# Nanobody design against a Clostridium DUF6143 family protein

The target was a DUF6143 family protein from Clostridium, possibly a single domain of it.

Target sequence: MGNGSNAWAALVNPKNSGKDLFVNVFTISNFSSSTIKAEIWLNTRPPGNPAISSFVSPANTALCPPPKPKVLLEYVQSTHGIPCGGVNIYDRIVPPNTTIVSEEDGKFIIPAGGNFSLFLRSANNELINNNVAFGWWKKQVKF

Starting nanobody, numbered sequentially: QVQLQESGGGLVQPGGSLRLSCAASGTTFSNRQMGWYRQAPGKERELVASIFTRDRTFYAESVEGRFTISRDNVKNTLYLQMNSLKPEDTAMYYCRDFRGQSWGQGTQVTVSS

A model of the two together, with the target as the first chain:
């Protein structure tokens, strides 16, 4: 377990999407025995090499001109890095065996090229076991 | 219906400064997410800076340290202070109310020696 104690999940609005992304809600479930500190960041550069969740990717982007970019869920399971750039807007404490729900109700609007990111760390620098979910909607940007 | 009007653009030499203003009518700016975008000829409109609830701010990397977004809730006015201007800052600058999806008409900034 030479893993870092930090994890990262971000709701990403790709460049040139033509859309604004409205964050509605997120949840964090802590299955660990230690407390998770969740830092909420806007438009930061995530540490490490993120993976992309298939639940938000377009179904057929590889062989034809792709559809307009959709919202992406990017994540890093383990990193020693910290957020770079952007703004930390608030923090949440997630006790062991607890799920928190944070209702945002579209208060934060993520433009194309931006992100809404959850940076998760163990209070005791232990490996964390968690689940994160996002609810969002999008709206076409009109000039 | 929110109406936005930008002003303060102009011609300036490299290294110079300008302060853009965006006056609103029909609503107040307090606690609203507002921003400045710019569009250079032949390029897509891009976010320059935004201000959120509790006056938290965000800047595009290309302008960080040089530009400052602020607002005056009494005058219902959004500002963009632009220092150390470079030729690549030349663009039409637009004020935006994110929630209302409203744009101003734009004010031209030209940085040329």
């Amino acid at each position: 377990m030479g893993n870092g104690s930090n994890a990262w999940a971000a709701l990403v609005n790709p460049k040139n999407s033509g859309k604004d992304l409205f964050v509605n809600v997120f949840t964090i479930s802590n299955f660990s025995s230690s407390t998770i500190k969740a830092e909420i960041w806007l438009n930061t550069r995530p540490p490490g090499n993120p993976a992309i969740s298939s639940f938000v990717s377009p179904a057929n982007t590889a062989l034809c001109p792709p559809p307009k970019p959709k919202v992406l869920l990017e994540y890093v399971q383990s990193t020693h890095g910290i957020p770079c750039g952007g703004v930390n807007i608030y923090d949440r404490i997630v006790p062991p065996n607890t799920t928190i729900v944070s209702e945002e109700d579209g208060k934060f609007i993520i433009p194309a090229g931006g992100n809404f990111s959850l940076f998760l760390r163990s209070a005791n620098n232990e490996l964390i076991n968690n689940n994160v979910a996002f609810g969002w909607w999008k709206k076409q940007v009109k000039f | 219906q929110v109406q936005l009007q930008e002003s303060g653009g102009g011609l300036v030499q490299p290294g110079g400064s300008l302060r853009l203003s965006c006056a609103a009518s029909g609503t107040t700016f307090s606690n609203r997410q507002m921003g400045w975008y710019r569009q250079a000829p032949g390029k897509e409109r891009e976010l320059v800076a935004s201000i959120f609830t509790r006056d938290r701010t965000f800047y595009a990397e290309s302008v960080e340290g040089r530009f400052t977004i602020s607002r005056d809730n009494v005058k219902n006015t959004l500002y963009l202070q632009m220092n150390s201007l470079k030729p690549e800052d030349t663009a039409m600058y637009y004020c935006r109310d994110f929630r209302g999806q409203s744009w101003g008409q734009g004010t031209q900034v030209t940085v040329s020696s």

All structures and outcomes here were computational predictions, not laboratory measurements.

## Trial 1: Q33R

Binder Gln33, in CDR1, lay against target Ile109 and hydrogen-bonded to its backbone. With arginine there, the modelled interface deteriorated sharply, and no reliable pose emerged. The longer, charged side chain probably fitted poorly in glutamine's place.

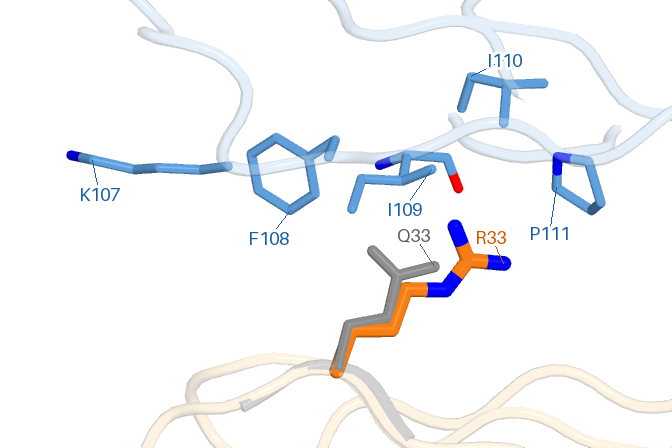
Q33R overlaid on the earlier pose near target Ile109, with the old side chain gray, the new one orange and target residues blue. Only one of the repeated predictions is pictured each time, with dashes for its possible hydrogen bonds; the discussion ignores those that don't recur across predictions.

## Trial 2: R96Y/F98S

In the binder's CDR3, Arg96 formed a salt bridge with target Asp20, and Phe98 rested on target Ile109. The double mutation caused a large deterioration and left the binding mode uncertain. Losing either the charge pair or the hydrophobic ring could have been responsible.

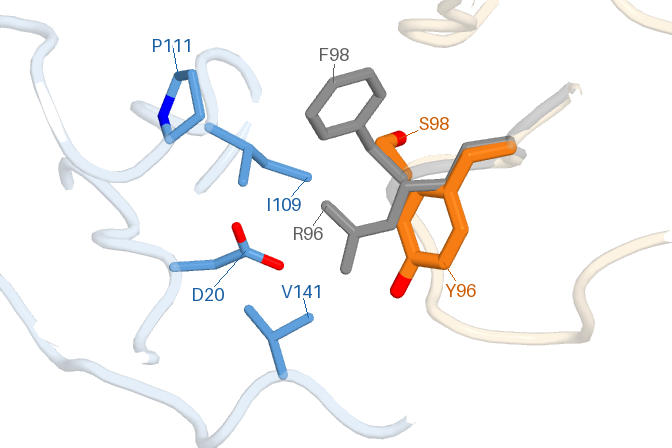
R96Y/F98S overlaid on the earlier pose near target Asp20 and Ile109.

## Trial 3: R96G/R99D

Binder Arg96 paired with target Asp20, while binder Arg99 hydrogen-bonded to the backbone of target Gly106. Replacing both made the modelled interface far worse, with no dependable placement. Exchanging positive charges for a negative one plausibly disfavored a surface bearing target Asp20 and Asp105.

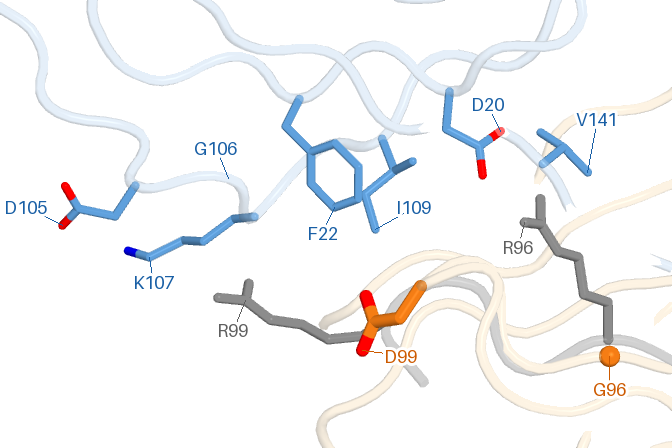
R96G/R99D overlaid on the earlier pose near target Asp20, Asp105 and Gly106.

## Trial 4: T53S

Binder Thr53, in CDR2, only grazed target Phe108. The modelled interface was essentially unchanged by serine, and the starting design remained the running best. Ser53 made no persistent contact, suggesting that threonine's methyl group had contributed little.

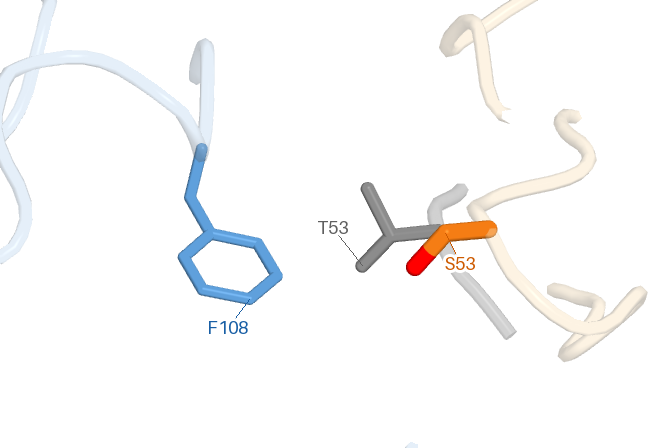
T53S beside target Phe108.

## Trial 5: T53E/R56I

Besides Thr53, this trial replaced binder Arg56, which lay against target Val87 and hydrogen-bonded to the backbone of target Asn88. The modelled interface improved, and the pair entered the running best.

Glu53 leaned on target Lys107 and formed a salt bridge with it, while Ile56 covered target Val87 and Ile89. Binder Arg54 also gained a hydrogen bond to the Ile89 backbone. Charge pairing and hydrophobic packing both offered explanations, but their contributions could not be separated.

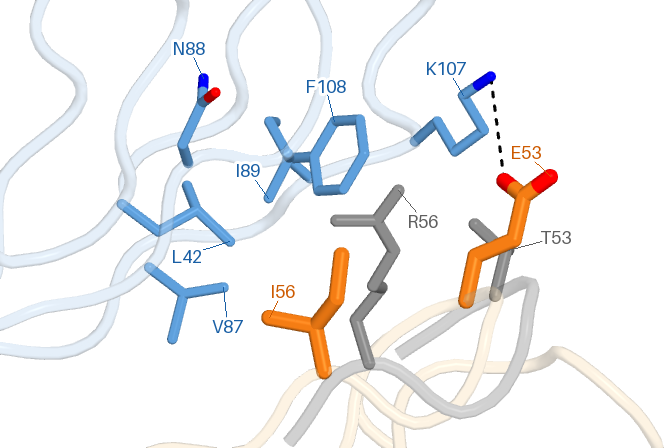
T53E/R56I with target Val87, Asn88, Ile89 and Lys107.

## Trial 6: R96I/F98L

Aliphatic residues replaced binder Arg96, the partner of target Asp20, and binder Phe98, which touched target Ile109. A severe deterioration followed, and no convincing complex was predicted. Isoleucine could not hydrogen-bond to the carboxylate and leucine lacked the flat ring, so either might have mattered.

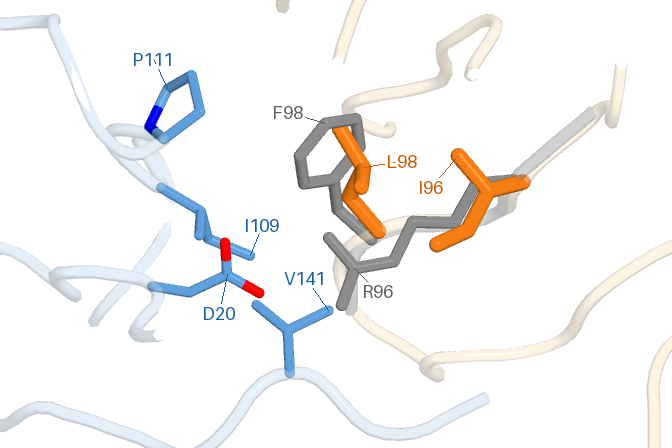
R96I/F98L overlaid on the earlier pose near target Asp20 and Ile109.

## Trial 7: R96Y

Binder Arg96, salt-bridged to target Asp20, was now changed alone. Tyrosine improved the modelled interface and was carried forward.

Tyr96 hydrogen-bonded to Asp20, so a neutral donor could evidently serve this carboxylate, perhaps helped by its rigid ring. The result pointed to F98S as the likely problem in trial 2, although CDR2 had changed since then.

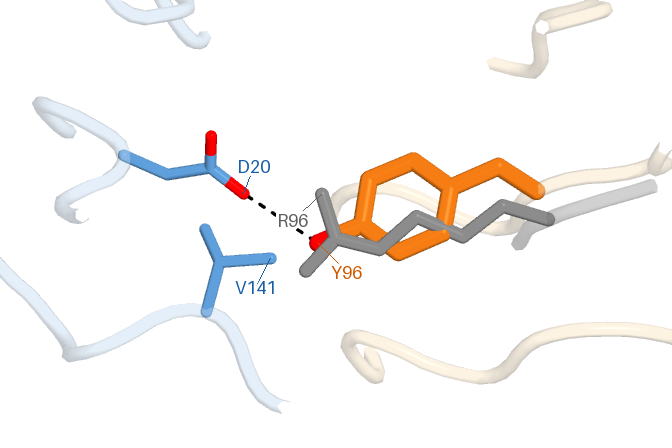
R96Y with target Asp20 and Val141.

## Trial 8: T57A/F58W

In the binder's CDR2, Thr57 brushed target Val87, and Phe58 lay across target Asn43, Gly86 and Val87. Together the mutations gave a better modelled interface, and both joined the running best.

Ala57 and Trp58 kept the same partners. Elsewhere, binder Phe52 gained contact with target Ile89, and binder Trp103 with target Val141. The larger indole may have covered its patch more fully, but neither mutation was tested alone.

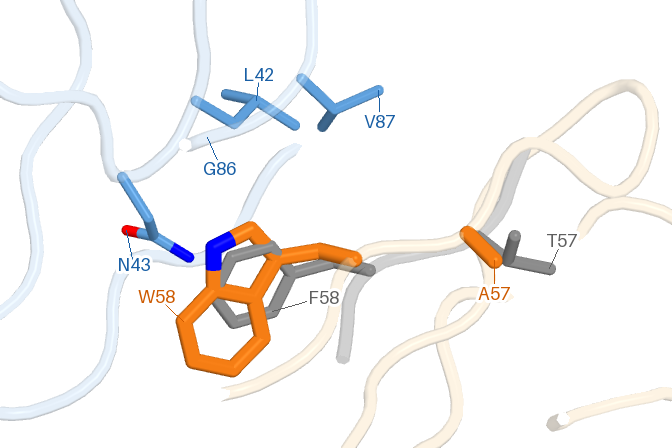
T57A/F58W with target Asn43, Gly86 and Val87.

## Trial 9: F98L

Binder Phe98, resting on target Ile109, became leucine. The modelled interface deteriorated greatly.

Leu98 still touched Ile109, but binder Phe52 lost target Ile89, and binder Arg99 lost a hydrogen bond to the backbone of target Asp105. Hydrophobicity alone seemed insufficient: the ring's size and shape probably helped seat the surrounding loops.

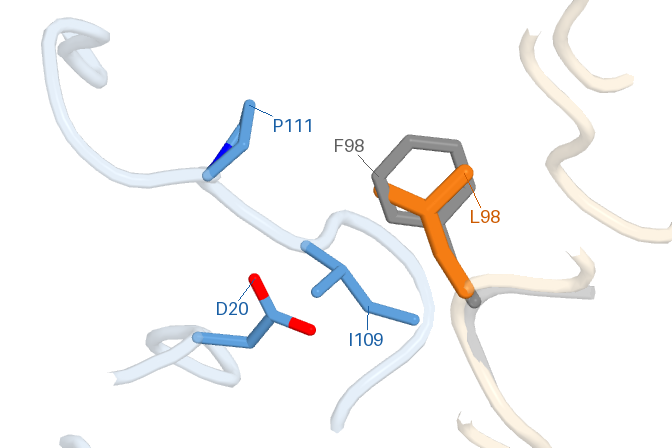
F98L with target Ile109 and Pro111.

## Trial 10: F52T

Binder Phe52 spanned target Leu42 and Ile89. Threonine left the modelled interface much poorer.

Thr52 touched target Phe108 instead, and binder Arg54 lost its hydrogen bond to the Ile89 backbone. The short side chain apparently could not fill this hydrophobic site.

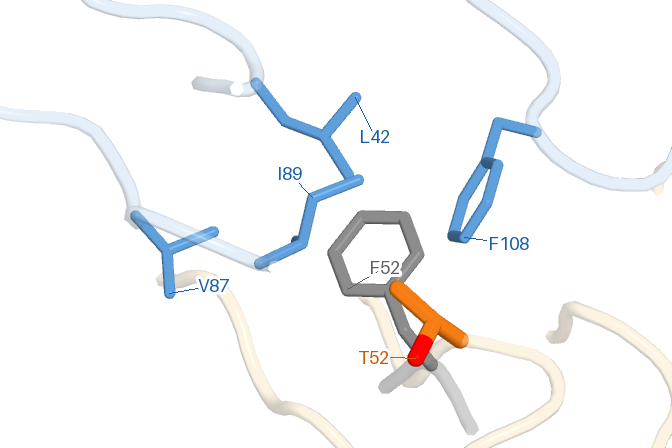
F52T among target Leu42, Ile89 and Phe108.

## Trial 11: Y96V/R99S

Binder Tyr96 hydrogen-bonded to target Asp20, and binder Arg99 to the backbone of target Asp105 and Gly106. Shortening both brought a steep deterioration, without a trustworthy pose. Valine had no side-chain donor and serine probably lacked the reach, though the blame could not be divided.

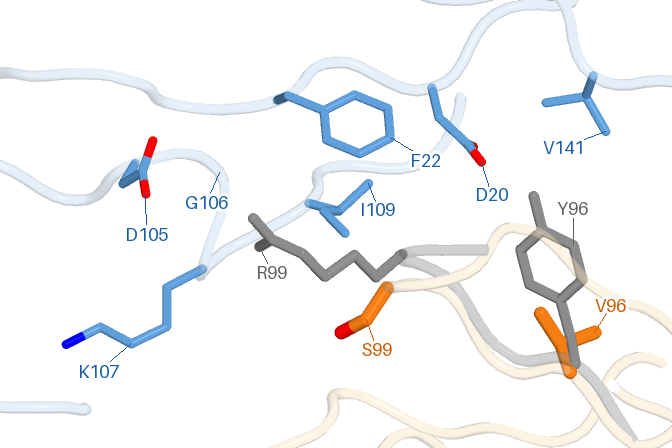
Y96V/R99S overlaid on the earlier pose near target Asp20, Asp105 and Gly106.

## Trial 12: Y96N

Asparagine replaced binder Tyr96, the hydrogen-bond partner of target Asp20. The modelled interface was far weaker, and the nanobody could not be placed reliably. Asparagine can donate hydrogen bonds, but was probably too short to span the distance that arginine and tyrosine covered.

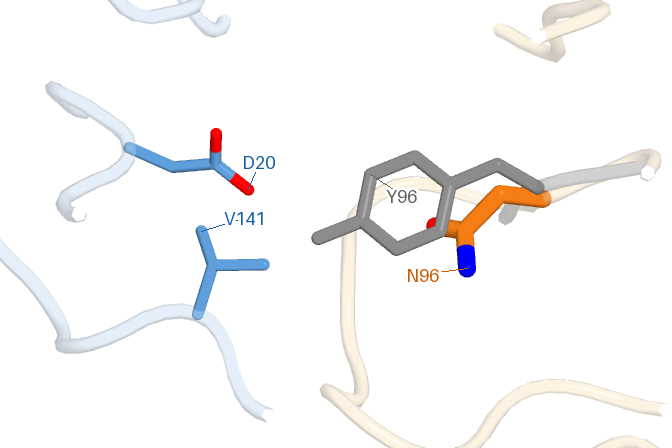
Y96N overlaid on the earlier pose near target Asp20.

## Trial 13: F98D/Q101E

Binder Phe98 touched target Ile109. Binder Gln101 lay against target Phe22 and Lys139, hydrogen-bonding to Asp20 and the Gln140 backbone. Making both acidic caused a large deterioration, and no credible arrangement remained. Aspartate likely suited the hydrophobic site poorly, while glutamate could have repelled Asp20.

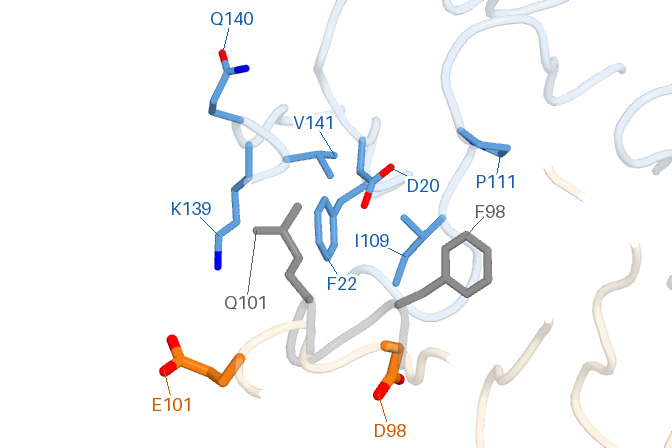
F98D/Q101E overlaid on the earlier pose near target Asp20, Phe22, Ile109 and Lys139.

## Trial 14: Q33L/F98H

Binder Gln33 and Phe98 both met target Ile109, with Gln33 also bonding to its backbone. The modelled interface deteriorated drastically, leaving the pose unresolved. Leucine lacked glutamine's amide, and histidine offered a smaller, more polar ring; either might have undermined the contact.

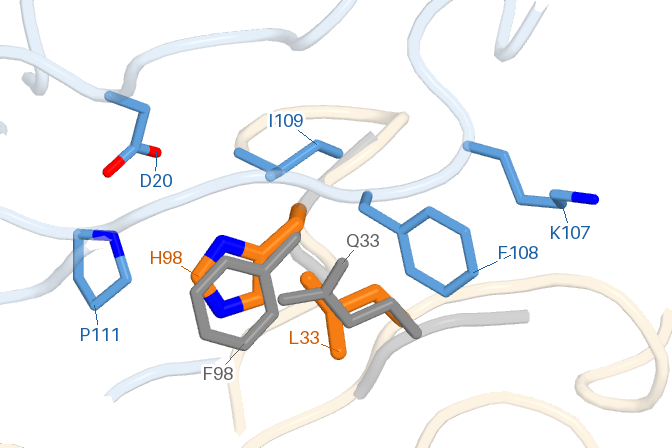
Q33L/F98H overlaid on the earlier pose near target Phe108 and Ile109.

## Trial 15: E53G/R54S

Binder Glu53 paired with target Lys107, and binder Arg54 hydrogen-bonded to the backbone of target Ile89. The modelled interface deteriorated, though less than in the preceding trial.

Neither new residue held a lasting contact, and binder Phe52 lost Ile89. These polar interactions appeared to reinforce the complex without being indispensable to it.

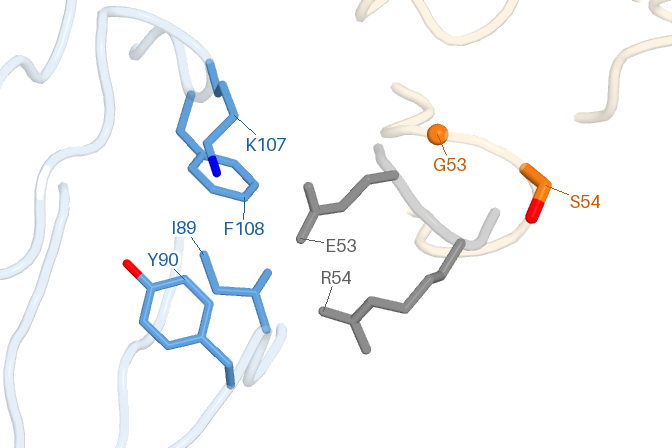
E53G/R54S with target Ile89 and Lys107.

## Trial 16: I56F/F98I

Binder Ile56 covered target Val87 and Ile89, while binder Phe98 covered target Ile109. Swapping their residue types produced a far worse modelled interface with no well-defined pose. Given trial 9, losing the ring at position 98 may have sufficed, so the effect of Phe56 remained unknown.

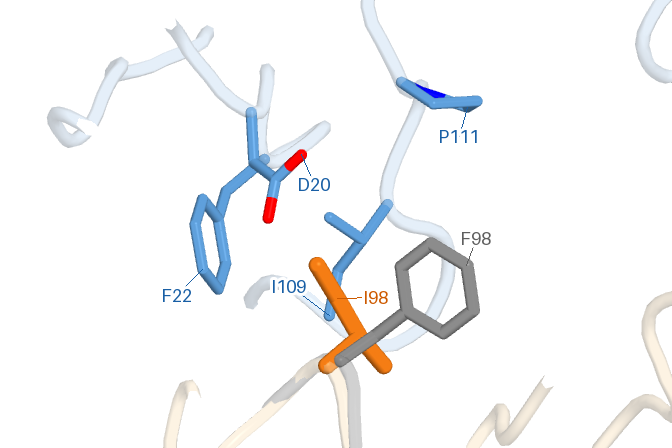
F98I, from the I56F/F98I pair, overlaid on the earlier pose near target Ile109 and Pro111.

## Trial 17: E53P

Proline replaced binder Glu53, the salt-bridge partner of target Lys107. The deterioration was large.

Pro53 touched target Phe108, the salt bridge disappeared, and binder Phe52 lost target Ile89. Since the glycine-containing variant in trial 15 had suffered less, proline's constrained backbone probably also distorted CDR2.

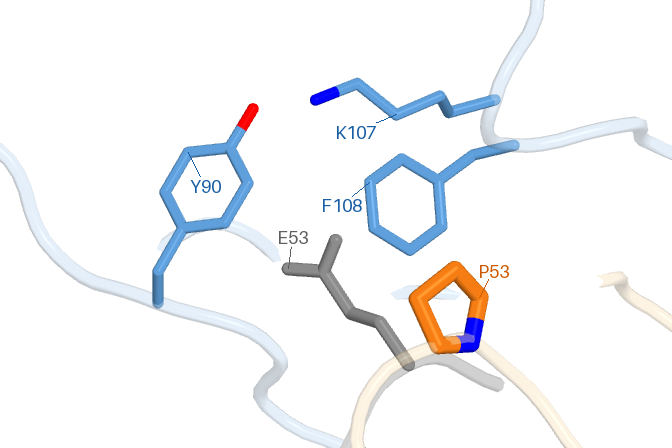
E53P with target Lys107 and Phe108.

## Trial 18: Y96F

This mutation removed only the hydroxyl of binder Tyr96, which hydrogen-bonded to target Asp20. The modelled interface deteriorated heavily, and no reliable complex was found. The ring alone was evidently not enough, supporting the need for a donor that reached the carboxylate.

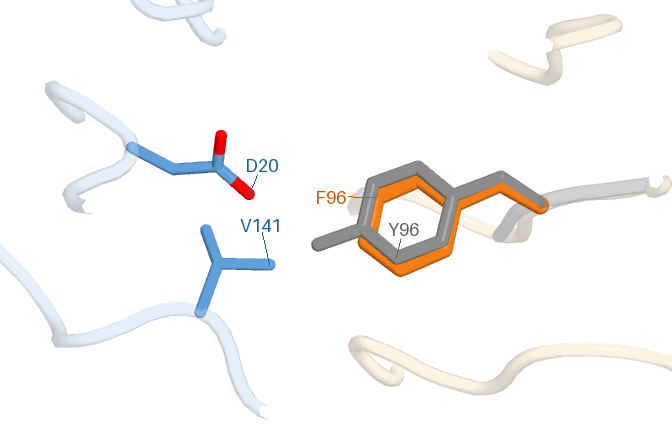
Y96F overlaid on the earlier pose near target Asp20.

## The final design

The best design came from trial 8 and carried T53E/R56I/T57A/F58W/R96Y. Its modelled interface was far better than the starting one, although predicted with only moderate confidence.

Final sequence: QVQLQESGGGLVQPGGSLRLSCAASGTTFSNRQMGWYRQAPGKERELVASIFERDIAWYAESVEGRFTISRDNVKNTLYLQMNSLKPEDTAMYYCYDFRGQSWGQGTQVTVSS

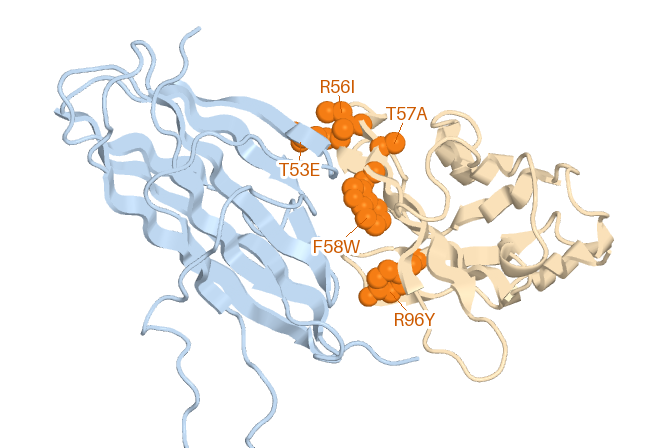
The final complex, with the target pale blue, the binder pale orange and side chains differing from the start as orange spheres.

## What the target favored

In the binder's CDR3, the predictions favored a long hydrogen-bond donor at position 96 facing target Asp20, with tyrosine ahead of arginine, and phenylalanine at 98 against target Ile109. Binder Gln33 was best left bonded to the Ile109 backbone.

In CDR2, they favored Phe52 over target Leu42 and Ile89. Glu53 opposite target Lys107 and Ile56 over target Val87 and Ile89 helped as a pair, as did Ala57 with Trp58 along target Asn43, Gly86 and Val87.

Binder Arg54, Arg99 and Gln101 supplied backbone hydrogen bonds, but were only mutated alongside other residues. Binder framework residues Arg45, Leu47 and Trp103, which met target Pro111 or the C-terminal tail, went untested.

The predictions argued against a short or donor-free side chain at binder position 96, giving up the phenyl ring at 52 or 98, arginine at 33 and proline at 53. More tentatively, they also disfavored acidic residues in CDR3 near target Asp20.